# Edits to a nanobody against a Methyloceanibacter PepSY domain

A methionine near the end of a helix offers a flexible, hydrophobic side chain beside a strand of alternating polar and nonpolar residues. This is the site that a nanobody (VHH) occupies on a PepSY domain-containing protein from Methyloceanibacter. All structures and binding changes here are computed, not measured.

Target sequence: MRILITAFALMFAMTTASFATDEALTEEQVEGVQTAIKAMGCTVEDTDIEMEKSGYEAEDVVCEDDVQYDVYLDKDFKVTNKVKED

Starting nanobody: QVQLQESGGGLVQAGGSLRLSCAASGSISDIYLMGWYRQAPGKQRELVAAIIEGRPPTYANSVKGRFTISRDNAANTVYLQMNSLKPEDTAVYYCNVGIIVSPSYQEFYWGQGTQVTVSS

Structure prediction before any mutation:
């Protein structure tokens, strides 16, 4: 699978329509989201942070209740919603 | 909708004290988180202090021993007592409230902010 992806990397790059959704986050953006998540008493991996049209989404956020959540933030890094996974 | 009314900011001399208040009103039924954040010019917003239901208060390292957060559950109000203020405490302070809407869904609300300015 990975070799097929790399062998056809140009084809996957040409066929992916979601270039804007795959933009790399800046260090400042990752820091802003991480700061907000830590302030909630939770943890998240940098790789689980994604840019969204209206801000950011942190996936697989783990809090002290051992439950995983999706957490949504606006462009100013203000948490707006926290949704239990599953 | 939830409304947050912040008060208590202002200008104070270094070494002085201020008490911030934030009262939540409107469609509130189950507030589980109340806290204070601050943002100084050119800096990211940072947590100052927070109360989460069932846990001891949390404080930023820079304010431990000087600031005290407390909550009046009957009034749905959170307070931040700020003592031994320093010029580096100068910032806009934001109230934040987290509400349980359902077992799997929580919403968060933010105040408009109140300016605290500490002169040397």
């Amino acid at each position: 699978m990975r070799i097929l992806i790399t062998a056809f990397a140009l084809m996957f790059a040409m066929t992916t329509a979601s270039f804007a959704t795959d933009e790399a986050l800046t260090e400042e953006q990752v820091e802003g989201v991480q700061t907000a998540i830590k302030a909630m008493g939770c943890t998240v991996e940098d790789t689980d942070i994604e840019m969204e049209k209206s801000g950011y989404e942190a996936e697989d956020v783990v809090c002290e209740d051992d439950v995983q959540y999706d957490v949504y933030l606006d462009k100013d890094f203000k948490v707006t919603n926290k949704v239990k996974e599953d | 909708q939830v409304q947050l009314q912040e008060s208590g900011g202002g200008l104070v001399q270094a070494g002085g004290s201020l008490r911030l208040s934030c009262a939540a009103s409107g469609s509130i039924s189950d507030i589980y988180l109340m806290g204070w954040y601050r943002q100084a010019p050119g800096k990211q917003r940072e947590l100052v202090a927070a109360i989460i239901e069932g846990r001891p208060p949390t404080y930023a390292n820079s304010v431990k021993g000087r600031f005290t957060i407390s909550r009046d559950n009957a009034a749905n109000t959170v307070y931040l007592q700020m003592n031994s203020l320093k010029p580096e405490d100068t910032a806009v302070y934001y109230c934040n409230v987290g509400i349980i809407v359902s077992p799997s869904y929580q919403e968060f609300y933010w105040g408009q902010g109140t300016q605290v300015t500490v002169s040397s």

Numbering is sequential along each chain, without antibody conventions. Initially, the binder's CDR3 pairs with the target strand from Thr80 to Lys84, and its Phe108 reaches the helix residue Met40. Binder Arg55 in CDR2 forms a salt bridge with target Glu64. All edits are in the binder, and each mutant is compared with the reference, the best design so far.

## Mutant 1: p.Ser104Asn/p.Phe108Tyr

Under p.Ser104Asn/p.Phe108Tyr, predicted affinity falls sharply. In the reference, CDR3 residue Ser104 pairs its backbone with target Lys84, while Phe108 lies against Met40 and the stretch from Val79 to Lys82. The mutant cannot be placed reliably. An added hydroxyl may fit poorly beside Met40 and Val79, but the edits cannot be separated.

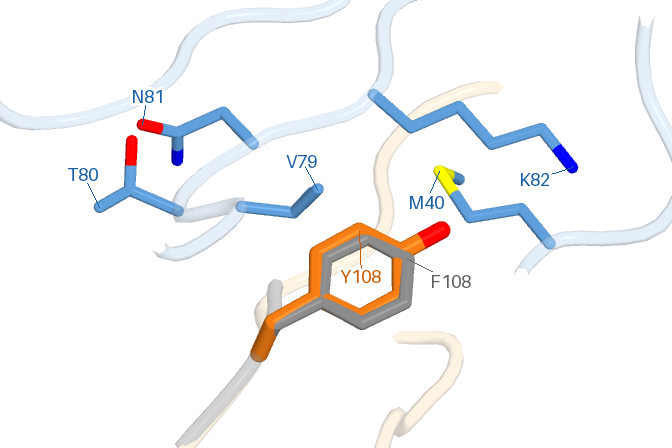
p.Phe108Tyr is overlaid on the earlier pose near Met40 and Val79 to Lys82, with the old side chain gray, the new one orange and target residues blue. Only one of the repeated predictions is pictured each time, with dashes for its possible hydrogen bonds; only those that persist from model to model count as bonds in the text.

## Mutant 2: p.Arg55Val/p.Tyr105Phe

For the binder carrying p.Arg55Val/p.Tyr105Phe, modelled association is strongly disfavored relative to the reference. Valine cannot make the salt bridge to target Glu64, and phenylalanine lacks the hydroxyl with which CDR3 residue Tyr105 can hydrogen-bond to target Asn81. Either loss could matter, and no dependable pose emerges.

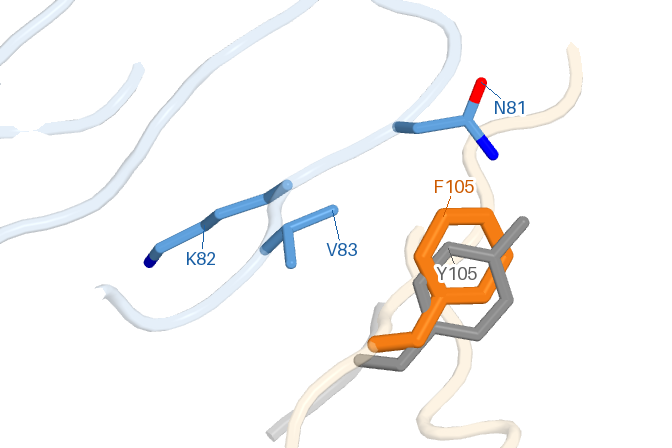
p.Tyr105Phe is overlaid on the earlier pose beside target Asn81, Lys82 and Val83.

## Mutant 3: p.Pro103Ile/p.Phe108Leu

Carrying p.Pro103Ile/p.Phe108Leu, the nanobody is predicted to be a much weaker binder than the reference. Pro103 in CDR3 only grazes target Lys84, whereas Phe108 bridges helix and strand. Leucine is hydrophobic but lacks the ring's broad face, and removing proline may loosen the loop. The pose is too uncertain to distinguish these explanations.

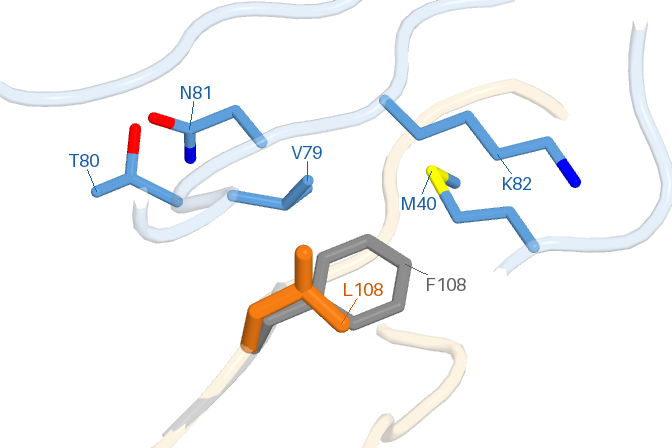
p.Phe108Leu is overlaid on the earlier pose among target Met40 and Val79 to Lys82.

## Mutant 4: p.Ser104Glu

Edited by p.Ser104Glu, the binder is expected to bind more strongly. Like serine, Glu104 rests against target Lys84 and pairs with its backbone, while framework Leu47 loses contact with target Ala39. A negative charge beside lysine plausibly helps, although no salt bridge appears. This mutant becomes the reference.

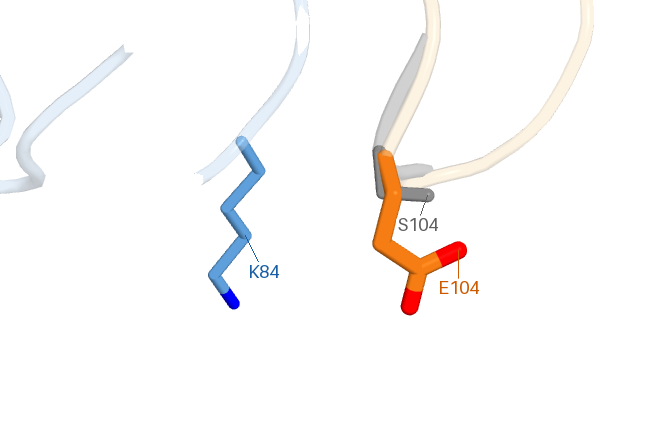
p.Ser104Glu is shown beside target Lys84.

## Mutant 5: p.Glu104Tyr/p.Tyr105Phe

Under p.Glu104Tyr/p.Tyr105Phe, computed affinity moves downward. Tyr104 retains the contacts with target Lys84. Phe105 touches target Asn81 and Val83, where the reference tyrosine now touches only Val83. The contacts do not explain the decline, though losing the charge near Lys84 may contribute.

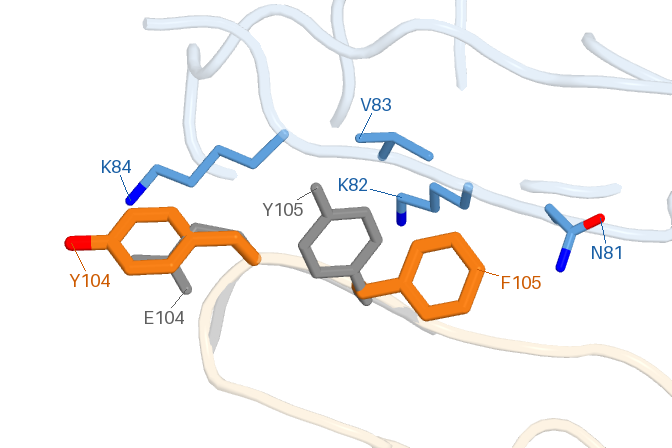
p.Glu104Tyr/p.Tyr105Phe is shown along target Asn81 to Lys84.

## Mutant 6: p.Pro103Glu/p.Tyr105Gln

With p.Pro103Glu/p.Tyr105Gln, predicted association is favored over the reference. Gln105 keeps the contact with target Val83 and restores a hydrogen bond to Asn81, a natural pairing of amides. Framework Gln44 also settles against target Thr35. Position 103 has no stable contact before or after, but neither edit can be credited alone. Both are carried forward.

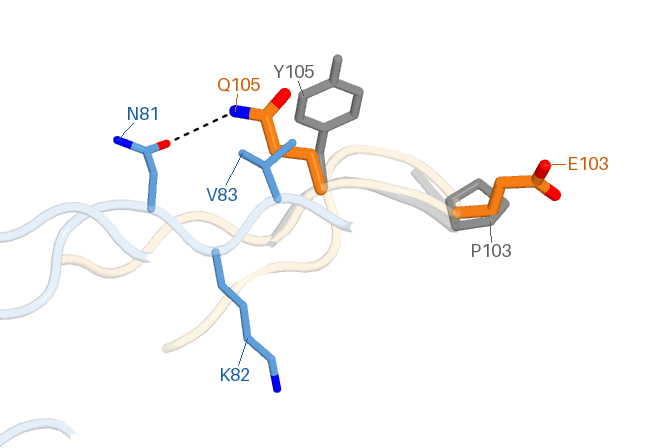
p.Pro103Glu/p.Tyr105Gln is shown near target Asn81, Lys82 and Val83.

## Mutant 7: p.Leu33Tyr/p.Glu107Asn

Carrying p.Leu33Tyr/p.Glu107Asn, the nanobody is a weaker predicted binder than the reference. Position 33 in CDR1 stays clear of the target. In CDR3, Glu107 only brushes target Thr80 and Asn81, whereas Asn107 hydrogen-bonds to Asn81. Binder Gln105 loses its own bond to that residue, suggesting an exchange of partners. In the framework, Arg45 gains a bond to the target's Phe77 backbone and Leu47 regains Ala39, while Gln44 leaves Thr35.

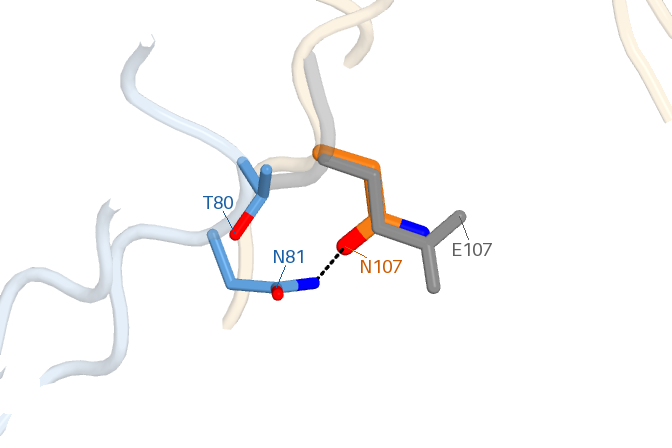
p.Glu107Asn is shown beside target Thr80 and Asn81.

## Mutant 8: p.Glu104Gly/p.Phe108Tyr

Edited by p.Glu104Gly/p.Phe108Tyr, the binder is expected to bind far less strongly. Both positions keep their backbone hydrogen bonds, but Gly104 has no side chain to lay against target Lys84, and Tyr108 loses contact with Lys82. The pose shifts, parting binder Gln105 from target Asn81 and Gln44 from Thr35. Backbone pairing alone appears insufficient, although either edit could cause the shift.

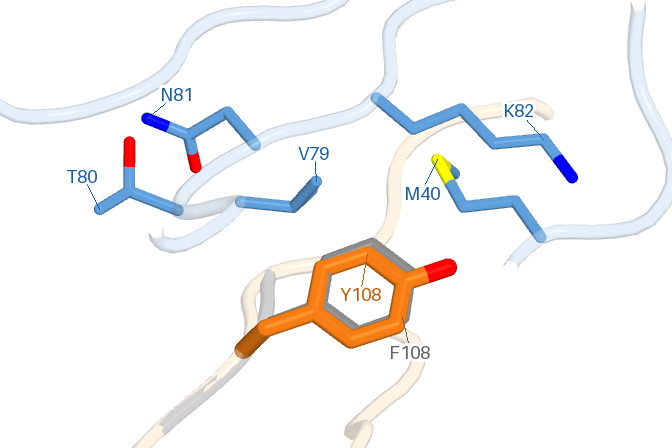
p.Phe108Tyr is shown among target Met40 and Val79 to Lys82.

## Mutant 9: p.Leu33Tyr

Under p.Leu33Tyr alone, predicted affinity drops steeply. Tyr33 skims target Ala39, which leucine does not reach. Framework Tyr37 also gains contact with Ala39, and binder Phe108 regains Met40. These added contacts leave the decline unexplained.

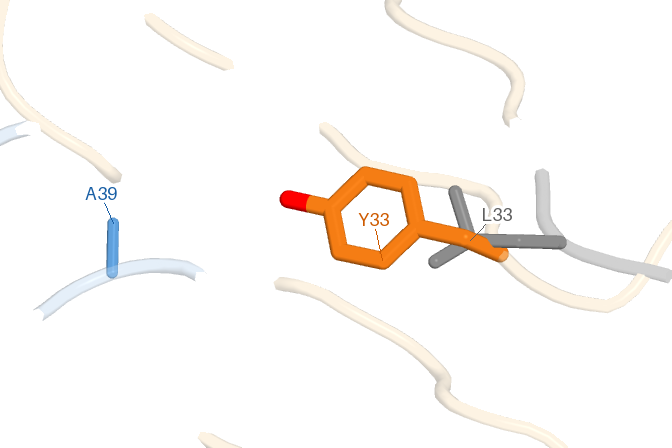
p.Leu33Tyr is shown near target Ala39.

## Mutant 10: p.Leu33Tyr/p.Gln106Val

For the binder carrying p.Leu33Tyr/p.Gln106Val, modelled association is favored over the reference. Val106 in CDR3 preserves glutamine's backbone pairing and contact with target Lys82, and Tyr33 lightly touches Ala39 and Met40. Binder Tyr32 now lies against Lys82 and hydrogen-bonds to it, while Tyr37 meets Ala39. Framework Gln44 leaves target Glu31 and Thr35.

Valine is the only difference from mutant 9, so it accounts for the turnaround when Tyr33 is present. Its branched side chain favors strand geometry and may leave room for Tyr32. The pair enters the reference.

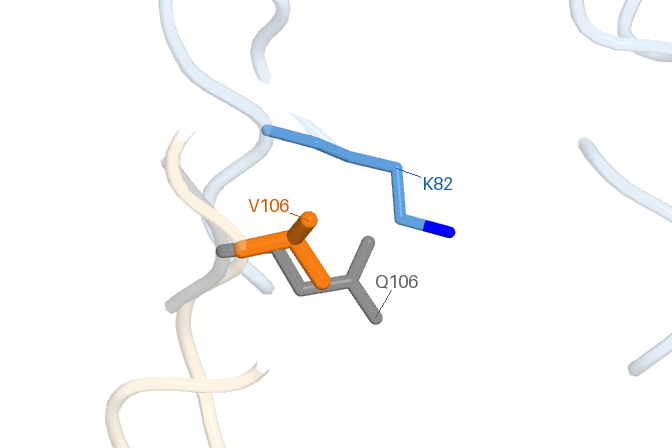
p.Gln106Val is shown against target Lys82.

## Mutant 11: p.Glu107Asn

Carrying p.Glu107Asn, the nanobody is predicted to bind much as the reference does. Asparagine, like glutamate, makes only glancing contact with target Thr80 and Asn81. Binder Gln105 loses its bond to Asn81 without evident cost, so that bond seems dispensable here. The edit is not retained.

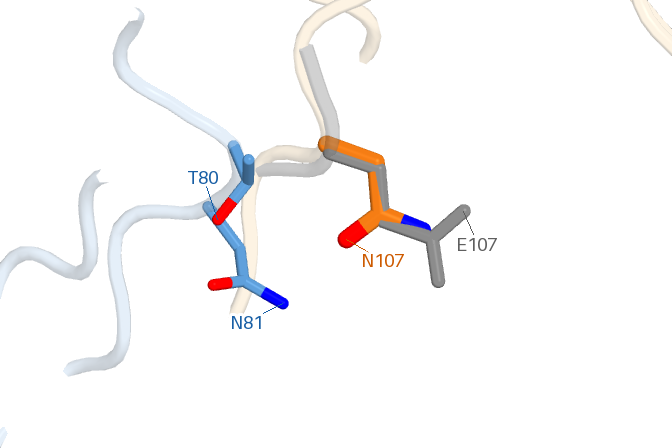
p.Glu107Asn is shown near target Thr80 and Asn81.

## Mutant 12: p.Asp30Gly

Edited by p.Asp30Gly, the binder is expected to bind about as strongly. Neither residue at this CDR1 position engages the target, which probably explains the tolerance. Binder Val106 loses its packing against target Lys82 but keeps the backbone bond. The reference stands.

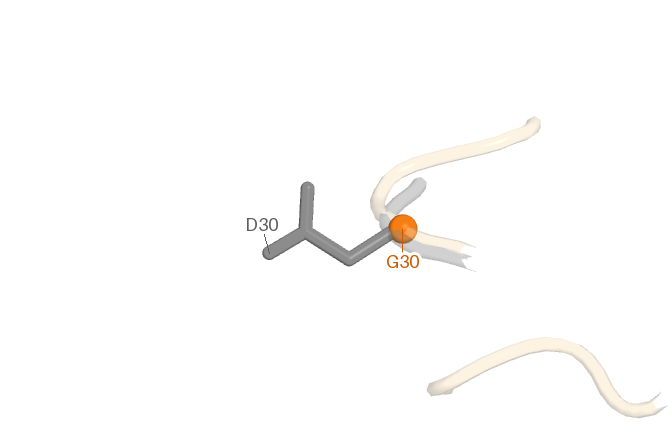
p.Asp30Gly is shown with no target residue close enough to draw.

## Mutant 13: p.Thr58Arg/p.Ser102Thr

Under p.Thr58Arg/p.Ser102Thr, computed affinity hardly moves. Arg58 in CDR2 hydrogen-bonds to the backbone of target Lys38 and Ala39, beyond threonine's reach. Position 102 in CDR3 remains out of contact. The new bonds may only repay the cost of immobilizing and desolvating arginine, and neither edit is kept.

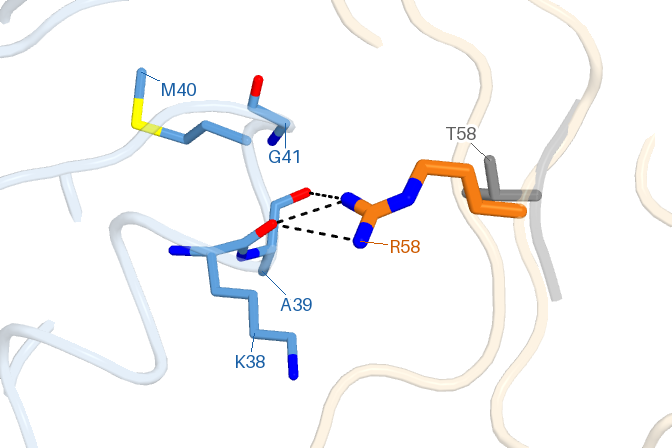
p.Thr58Arg is shown beside target Lys38, Ala39, Met40 and Gly41.

## Mutant 14: p.Ile99Leu/p.Ser102Thr

With p.Ile99Leu/p.Ser102Thr, predicted association is on par with the reference. Both are conservative CDR3 edits at positions lacking stable target contact before and after, so the interface has little to respond to. The reference is unchanged.

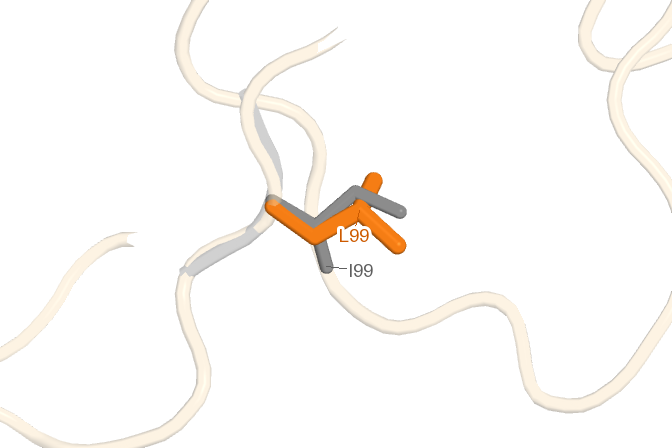
p.Ile99Leu is shown with no target residue in drawing range.

## Mutant 15: p.Tyr33Gly/p.Glu107Asp

Carrying p.Tyr33Gly/p.Glu107Asp, the nanobody is modelled as a weaker binder than the reference. Asp107 gains a hydrogen bond to target Asn81, and Gln44 gains one to Thr35. However, Gly33 gives up the light contact with the helix, and packing is lost between binder Tyr32 and target Lys82, Tyr37 and Ala39, and Ile52 and Met40. Tyr33 may support these neighbors, though the edits are not tested separately.

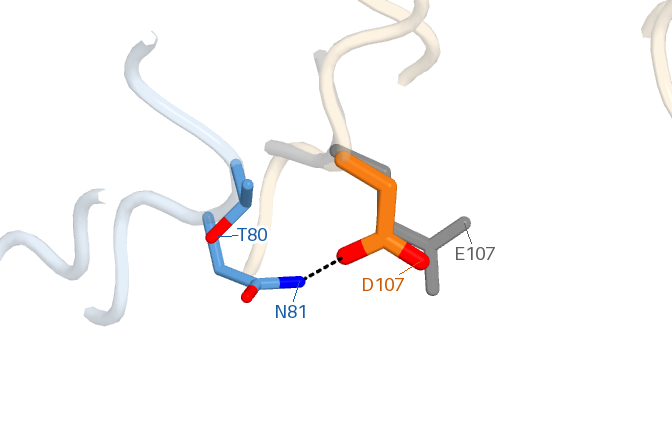
p.Glu107Asp is shown beside target Thr80 and Asn81.

## Mutant 16: p.Tyr32Asn/p.Gln105His

Edited by p.Tyr32Asn/p.Gln105His, the binder is expected to bind less strongly. His105 reproduces glutamine's contacts with target Asn81 and Val83, but the shorter Asn32 loses both the packing and the hydrogen bond at Lys82. Binder Ile52 also leaves Met40, and Arg55 loses a bond to the target's Gly41 backbone. The contacts point toward the missing tyrosine without isolating it.

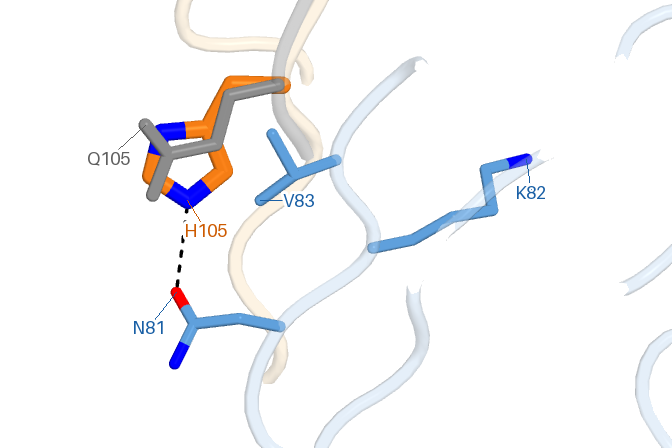
p.Gln105His is shown beside target Asn81, Lys82 and Val83.

## Mutant 17: p.Arg55Met

Under p.Arg55Met, predicted affinity moves downward. Methionine still rests against target Glu64 but makes neither the salt bridge nor the hydrogen bond to the Gly41 backbone. This single edit suggests that arginine's charged, hydrogen-bonding tip matters beyond its length, consistent with mutant 2.

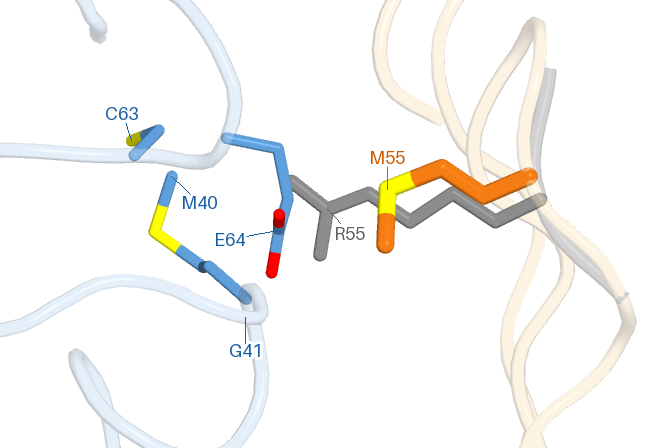
p.Arg55Met is shown near target Met40, Gly41, Cys63 and Glu64.

## Mutant 18: p.Glu107Ile/p.Phe108Val

For the binder carrying p.Glu107Ile/p.Phe108Val, computed association is heavily disfavored relative to the reference. No reliable pose is found. Glu107 has only marginal contacts, whereas Phe108 spans target Met40 and Val79 to Asn81. Valine is probably too small to do the same, although isoleucine may contribute to the loss.

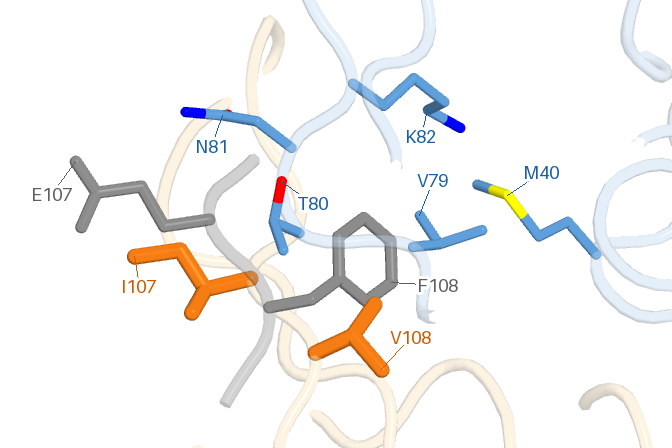
p.Glu107Ile/p.Phe108Val is shown near target Met40 and Val79 to Lys82.

## Mutant 19: p.Ser102Thr

Carrying p.Ser102Thr, the nanobody is predicted to be essentially no different a binder from the reference. Neither serine nor threonine holds a target contact, in agreement with mutants 13 and 14. The edit is not adopted.

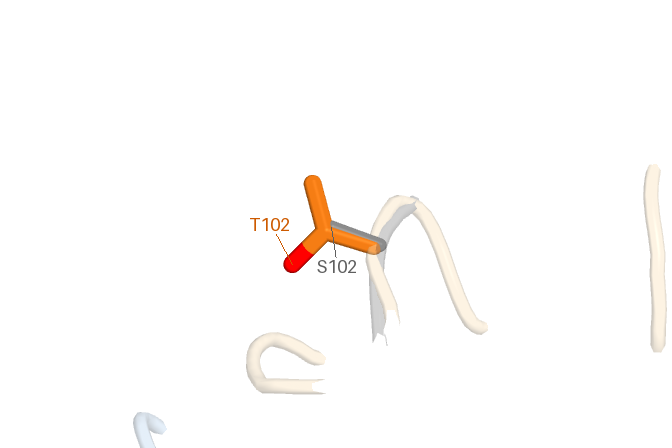
p.Ser102Thr is shown with no target residue nearby to draw.

## Final design

The best design is mutant 10, which carries p.Leu33Tyr/p.Pro103Glu/p.Ser104Glu/p.Tyr105Gln/p.Gln106Val. Its predicted binding is far better than that of the starting nanobody, with moderate confidence in the interface.

Final sequence: QVQLQESGGGLVQAGGSLRLSCAASGSISDIYYMGWYRQAPGKQRELVAAIIEGRPPTYANSVKGRFTISRDNAANTVYLQMNSLKPEDTAVYYCNVGIIVSEEQVEFYWGQGTQVTVSS

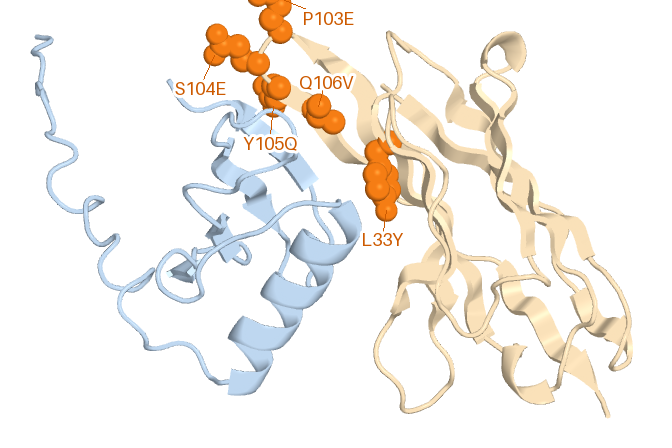
The final complex shows the target in pale blue, the binder in pale orange and side chains that differ from the start as orange spheres.

## What the target wants from a binder

The predictions favor a CDR3 whose backbone at positions 104, 106 and 108 pairs with target Lys84, Lys82 and Thr80. The preferred side chains are glutamate at 104 beside Lys84, an amide at 105 near Asn81 and Val83, compact valine at 106, and phenylalanine at 108 against Met40 and Val79. Every mutant replacing Phe108 fares far worse in prediction, though each carries a second edit.

Around this strand, the models favor binder Arg55 against target Glu64 and Gly41, and Tyr32 against Lys82. Binder Tyr37, Leu47 and Ile52 cover target Ala39 and Met40, while framework Arg45 and Trp110 flank Lys78. Tyr33 is favored only alongside Val106.

The predictions argue against replacing Phe108, removing the charge at 55 or 104, and shrinking Tyr32 or Tyr33 in the final design. The edits tried at 30, 58, 99, 102 and 107 bring no predicted gain, even where they add hydrogen bonds.